Editing a minibinder against a bacterial adhesin head domain

A leucine juts from one strand of this target, a greasy knob beside loops rich in glycine, serine and threonine. The target is a putative auto-transporter adhesin head GIN domain-containing protein from bacteria, and the design facing it is a 70-residue minibinder. All structures and effects on binding here are computed rather than measured, so they may be mistaken.

Target sequence: MRKFLLACMATAMAASSLFAAEPIDNSVRKYEIAVNDFTALKVVEGVTVEYRASADSAGFARFTTTPEMASLLMFSNNKQTLEIQLSTDGINHTGLPLVTVYSRFLTKVENSGDSLVRVATVEPTPSFRARLIGNGQISIRNIDTNYLDASLETGNGVMAISGSAAKAKYSLIGTGSIQAEEVTAVDVKCSMLGTGYVQCAPTAELTVSGASSGKVYYKGSPKIKNRSIGVKVLAIEENQPD

Starting binder: MEKRFKNYDEFIEWLEERKDYLEKNKFKVSVSVFDDGTIEIFLVSEKGEKYLLKLFEEGGEIILKIKELP

Here is the predicted structure of the unmutated complex.
Amino acid sequence: MRKFLLACMATAMAASSLFAAEPIDNSVRKYEIAVNDFTALKVVEGVTVEYRASADSAGFARFTTTPEMASLLMFSNNKQTLEIQLSTDGINHTGLPLVTVYSRFLTKVENSGDSLVRVATVEPTPSFRARLIGNGQISIRNIDTNYLDASLETGNGVMAISGSAAKAKYSLIGTGSIQAEEVTAVDVKCSMLGTGYVQCAPTAELTVSGASSGKVYYKGSPKIKNRSIGVKVLAIEENQPD
Amino acid sequence: MEKRFKNYDEFIEWLEERKDYLEKNKFKVSVSVFDDGTIEIFLVSEKGEKYLLKLFEEGGEIILKIKELP
């Protein structure tokens, strides 16, 4: 009796296509995929991804899972942008693995999925762009850059950042939050549209723009320029978001 | 009235150009965000002028519809 469900799915005649139920190789394997080096990471669907800076592992993706789950992950690298997607069969699947990706330098990260993208280690760069779309999460640890541009675009997502920058721009559209109170920055600009909140740590200047019922919470004693319509600007020590 | 913007930053700049008028007339602002991504900005002046700004994405652009309420 034959036993590859993939062949059965191609042959509608085999009746009860099983099998995805039957003797499919269920053993967990370690995968290493050559994705080539990249400077931008884009995660489109709900897969959890960790980025690490590494000269030795640059241009690889690693994960541990079954062959069936591995087949749901799609990688493409175009002009130094690594894009991670799910096949159609994978979009609502549970049990997807953590995918770890490596490059020498990262200057951009984007998550439009509903899971976590974590930048665990990152080399200093002249600028860094972070973009979260929807309801997922981005976490960035120990950024060191001259210019940080972080945006949350629509939805209820959460972006958490730590490190330092000379200038930081935080753009929040929607109901989510940008939690950057652990980013020490000389000049901070917040641009807000919606009802969410930003936490930041400006040492010299804080400029707030937009139209929002939301809030900006700050550490330190910056000069504050509130050019917004409706945004409340509050010191963290006395006020905390809930 | 309907206006179109390339992105949210253009809309924010457009709205900020009107900040002096809003402050002079002491408008209060209330913002609502809907599940489909639509944003409504409700503006009420001290004199009772009321505007509803409905903002949403269509075709890669940001659409603003403005309605004065009675």

That leucine is the target's L193, surrounded at the start by binder residues Y8, F11 and I12 from the first helix and I39 from the third strand. The helix runs on toward the target's R227 and I229, while the binder's second strand lies against the loops around target G194 and S212. Each round edits the reference, meaning the best design so far. Residues numbered above 70 always belong to the target.

Round 1 makes S30->L in the second strand, and predicted affinity is about the same. Serine only grazes the target's S213, and so does leucine, so the extra bulk seems to find little use. The starting design remains the reference.

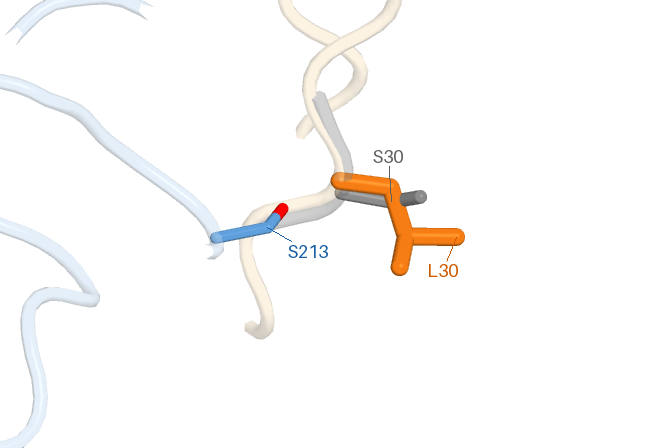
S30->L beside target S213, with the old side chain gray, the new one orange and target residues blue. Dashes in these pictures mark polar contacts in a single prediction; the discussion ignores those that don't recur across predictions.

Round 2 tries I41->Y in the third strand, and the modelled interaction gets much stronger. Isoleucine hardly reaches the target's L193 and A211, whereas tyrosine rests against A211 and hydrogen bonds to its backbone. A long ring with a polar tip apparently bridges the gap, outweighing the loss of a backbone hydrogen bond between binder V31 and S213. This becomes the reference.

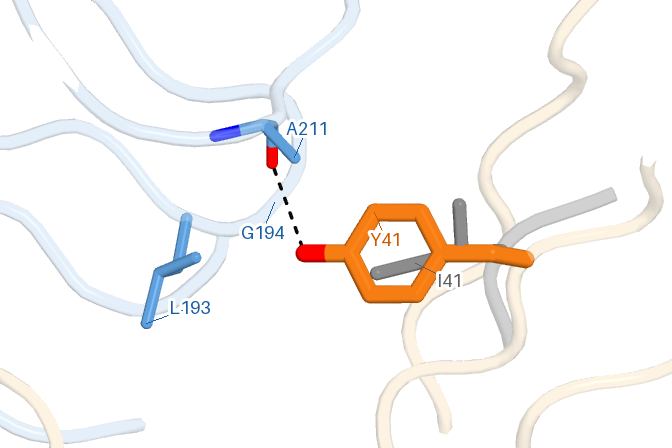
I41->Y with target L193, G194 and A211.

Round 3 combines L22->V, V33->A and L55->G, giving a design less likely to bind, by the model. Binder V33 sits against G174, T175 and G194, while alanine only skims those loops. The new V22 gains contact with I229 as binder L15 loses it, and G55 gives up a faint touch on L193. Thinner packing is a plausible cause, though no single edit can be blamed.

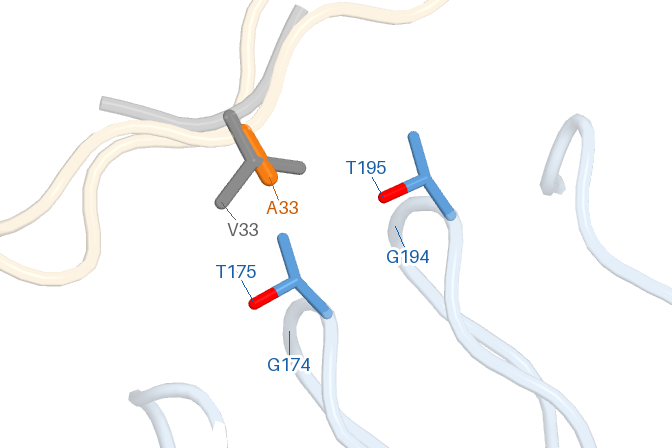
V33->A with target G174, T175, G194 and T195.

In round 4, I12->S in the first helix lowers predicted affinity. Isoleucine fits against the target's L193, S209 and G210, but serine makes only glancing contacts there. It is probably too small and polar to cover the leucine.

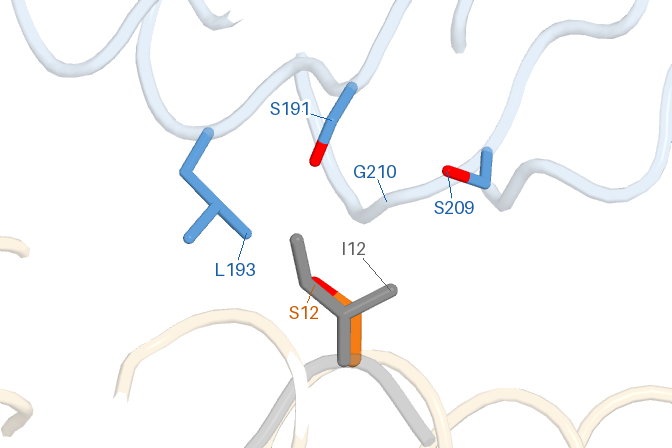
I12->S with target S191, L193, S209 and G210.

Round 5 brings E16->H, a turn further along the helix, and is predicted to destabilize the complex. Glutamate forms a salt bridge with the target's R227 and a hydrogen bond to the G210 backbone. Histidine hydrogen bonds to R227 instead, and binder E13 picks up a salt bridge to it, but these seem a poor exchange for an acid at position 16.

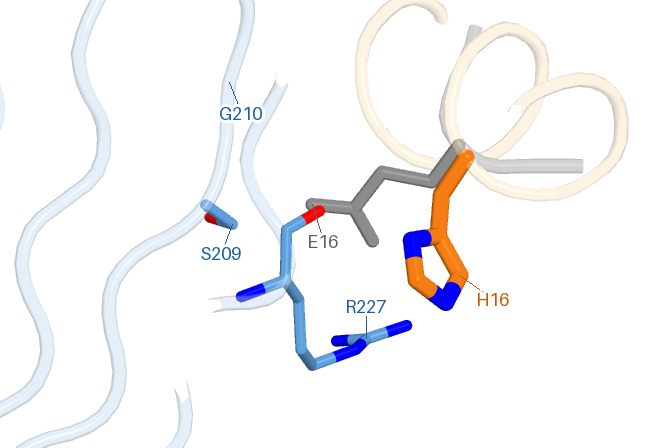
E16->H with target S209, G210 and R227.

With Y41->V in round 6, the design is far inferior by the score. Valine loses both the hydrogen bond and the packing at the target's A211, and binder I12 and V31 shed contacts too. This supports the idea that position 41 needs reach.

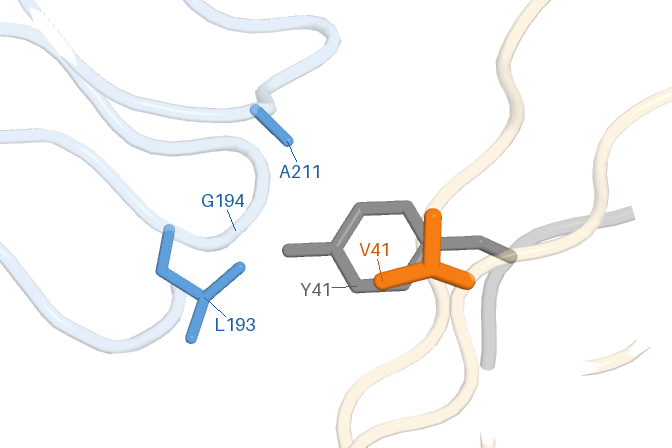
Y41->V with target L193, G194 and A211.

Round 7 makes F11->Y, E16->K and L55->M together, and predicted affinity is much lower. The binder settles into a different pose, with Y11 and M55 making no lasting contact and K16 lying against the target's F60. Reversing the charge next to R227 could contribute, but the edits are not tested separately.

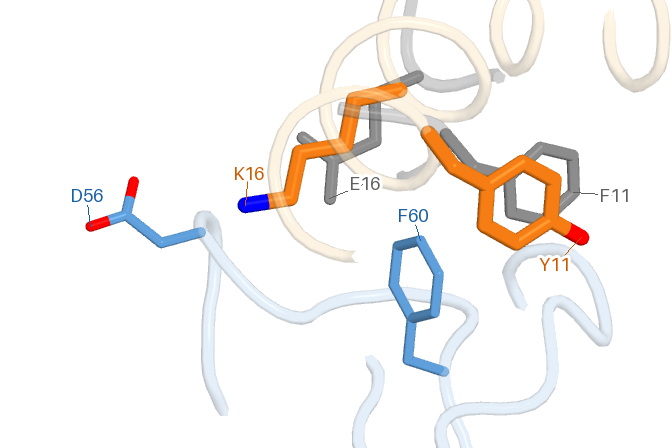
E16->K and F11->Y with target D56 and F60, the old binder laid onto the new pose.

Round 8 tests I12->Y, and the modelled interaction gets weaker. Tyrosine still meets the target's L193 and G210, trading S209 for S191, but binder K19 loses its hydrogen bonds to the N226 and S228 backbones. The larger ring may nudge the helix out of position.

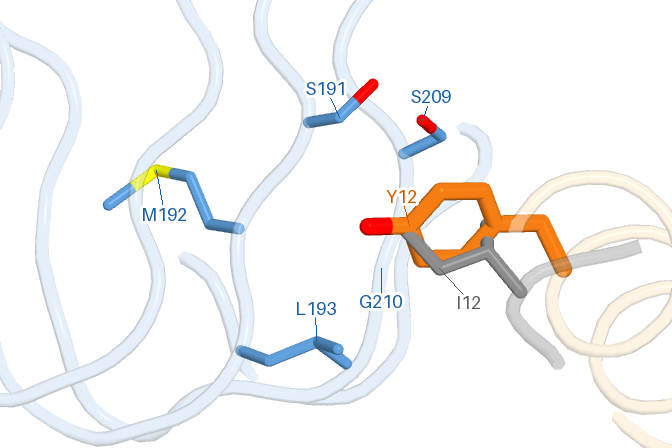
I12->Y with target S191, M192, L193, S209 and G210.

I12->R, in round 9, leaves the design far less likely to bind, by the model. No reliable placement of the binder emerges, so there are no new contacts to read. A long, charged side chain presumably fits badly where isoleucine covers the target's L193.

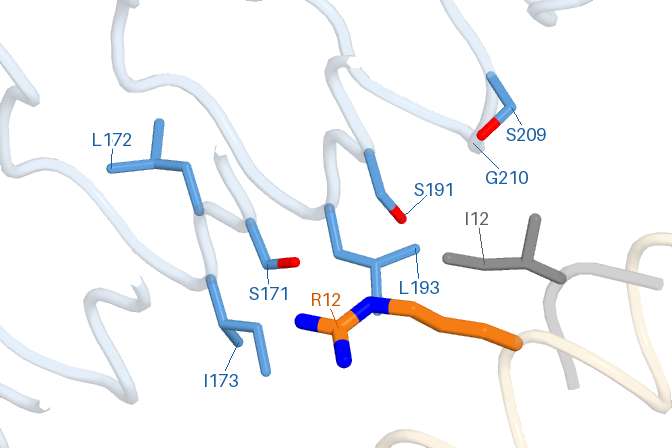
I12->R with target residues including I173, S191, L193 and G210.

Round 10 groups F11->L, V31->Q and I39->L, and is predicted to destabilize the complex greatly. Both new leucines keep contact with the target's L193, though position 39 loses G194. Glutamine adds hydrogen bonds to the L193 and S213 backbones but gives up valine's packing on G194 and S213. Binder V33 also leaves G194, and K19 loses its backbone partners. The new bonds apparently cannot make up for this, though the responsible edit is unclear.

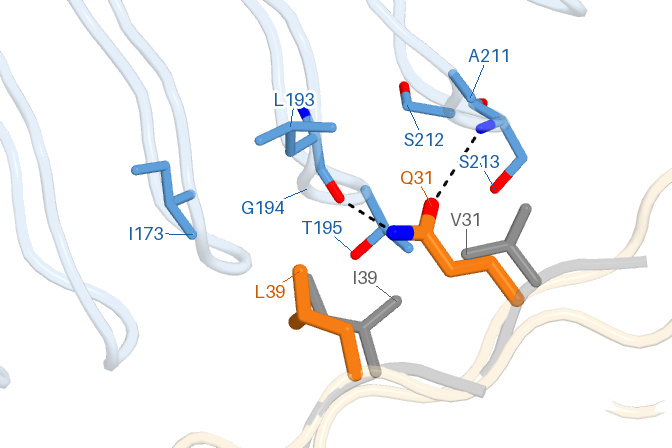
V31->Q and I39->L with target residues including L193, G194, T195, S212 and S213.

Round 11 introduces E16->R, and the modelled interaction gets much weaker. The binder cannot be placed with confidence, so contacts offer no explanation. Repulsion is a reasonable guess, since a positive charge replaces the acid that pairs with the target's R227.

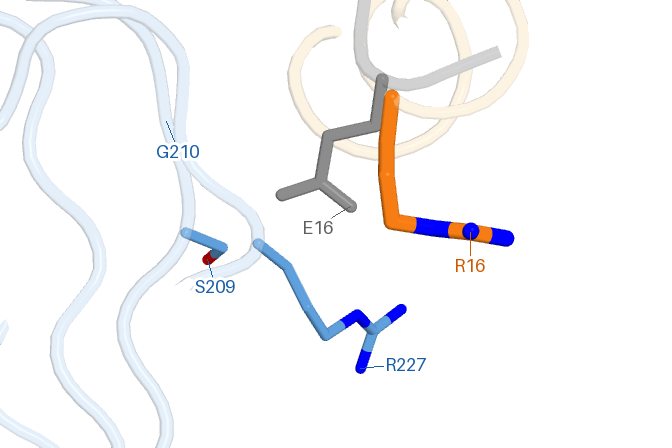
E16->R with target S209, G210 and R227.

Round 12 makes G37->N in the third strand, which is inferior by the score. Asparagine presses against the target's T154, which glycine only brushes, but binder I39 loses contact with G194. Adding a side chain here may disturb how the strand sits.

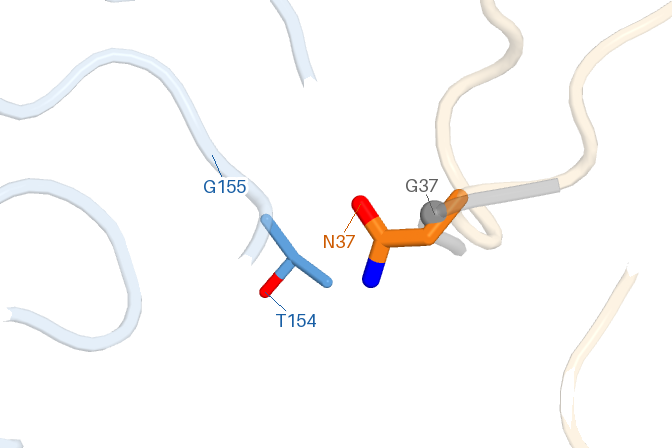
G37->N with target T154 and G155.

After Y41->A in round 13, predicted affinity is far lower, and no dependable bound arrangement is found. A methyl group presumably supplies neither tyrosine's packing on the target's A211 nor its hydrogen bond.

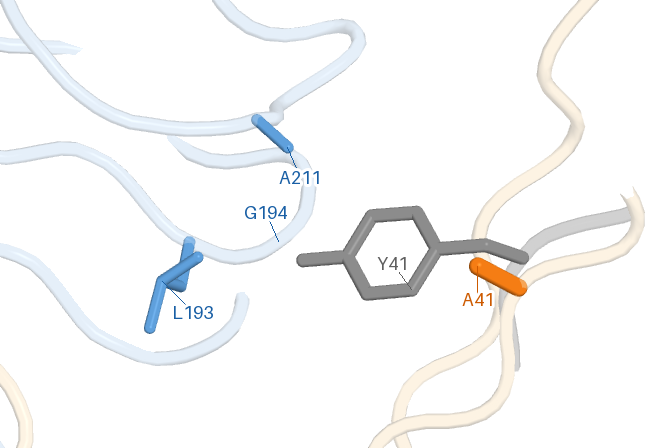
Y41->A with target L193, G194 and A211.

Round 14 tries V33->I in the second strand, and by the model the design is much less likely to bind. Isoleucine keeps the target's G194 but trades G174 and T175 for T195, while binder V31 loses G194, T195 and S213. These loops seem to leave so little room that one extra carbon unseats the strand.

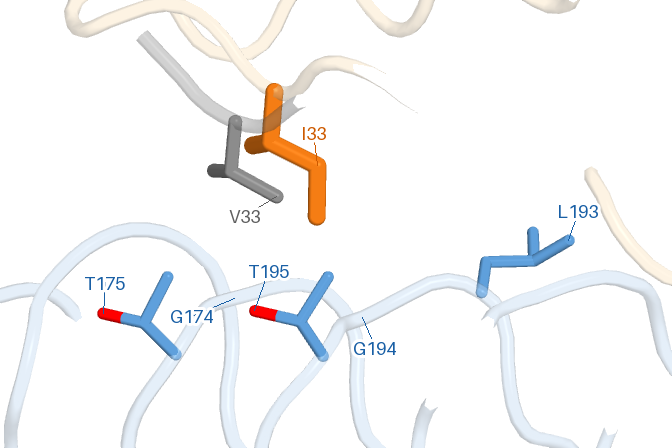
V33->I with target G174, T175, L193, G194 and T195.

Round 15 puts K19->Y in the first helix, and predicted affinity is higher. Tyrosine keeps lysine's hydrogen bond to the target's N226 backbone and its contact with R227, while giving up S228 and I229. Elsewhere, binder L15, E16 and L22 gain packing on A211, S209 and I229 respectively, so the benefit may come from a better seated helix. The reference now carries Y19 and Y41.

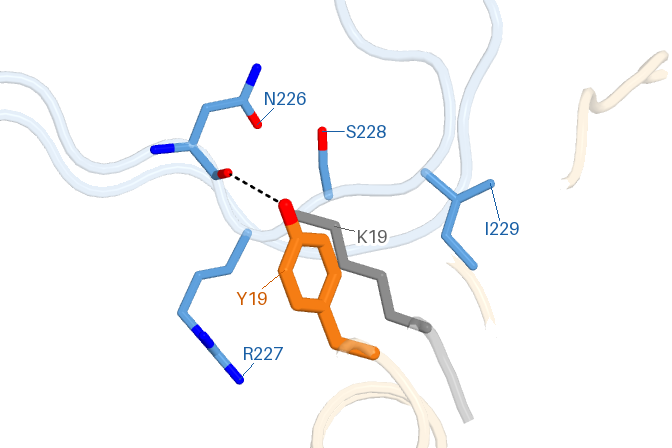
K19->Y with target N226, R227, S228 and I229.

Round 16 combines E16->D, L22->M and V44->K, and is predicted to stabilize the complex. In the reference, binder E16 now hydrogen bonds to S209, whereas aspartate forms a salt bridge with R227. Methionine keeps leucine's contact with I229, which binder Y19 gains and L15 loses. Position 44 has no lasting target contact before or after. The salt bridge may help, but credit belongs to the group, and all three edits are kept.

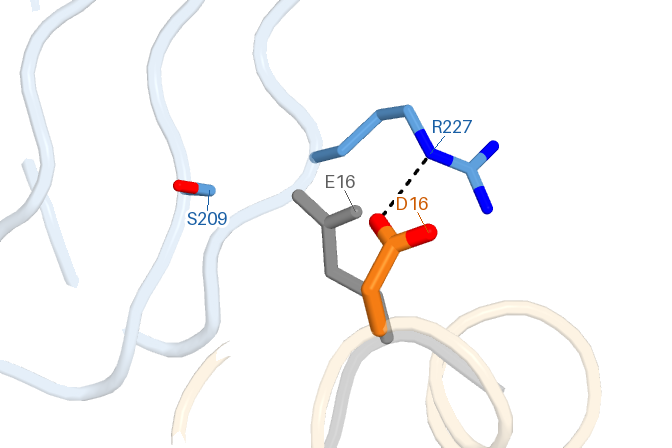
E16->D with target S209 and R227.

The best design overall is the one from round 16, carrying E16->D, K19->Y, L22->M, I41->Y and V44->K. Its predicted affinity is far higher than that of the start, and its interface is modelled with confidence.

Final binder: MEKRFKNYDEFIEWLDERYDYMEKNKFKVSVSVFDDGTIEYFLKSEKGEKYLLKLFEEGGEIILKIKELP

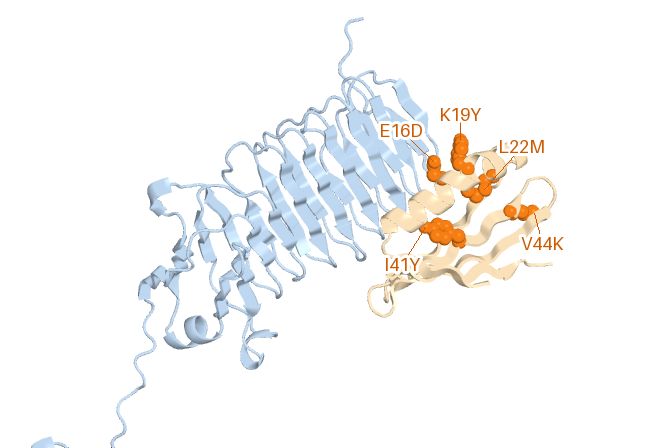
The whole final complex, with the target pale blue, the binder pale orange and side chains that differ from the start as orange spheres.

The predictions favor a binder that wraps the target's L193 in hydrophobic side chains, here Y8, F11, I12 and I39. At position 12, isoleucine does better than the small polar, aromatic and charged alternatives tried. The clearest gain comes from tyrosine at 41, which reaches the backbone of A211. Compact valines at 31 and 33 suit the glycine-rich loops, and glycine is preferred over asparagine at 37.

Along the binder's helix, the favored design sets acids opposite the target's positive charges, with D9 at K169 and D16 and D20 at R227. Tyrosine at 19 bonds to the N226 backbone, while M22 and V29 cover I229. The predictions argue against a positive charge at 12 or 16, a short side chain at 41 and extra bulk at 33, and against new contacts bought at the expense of close packing around the target's G194.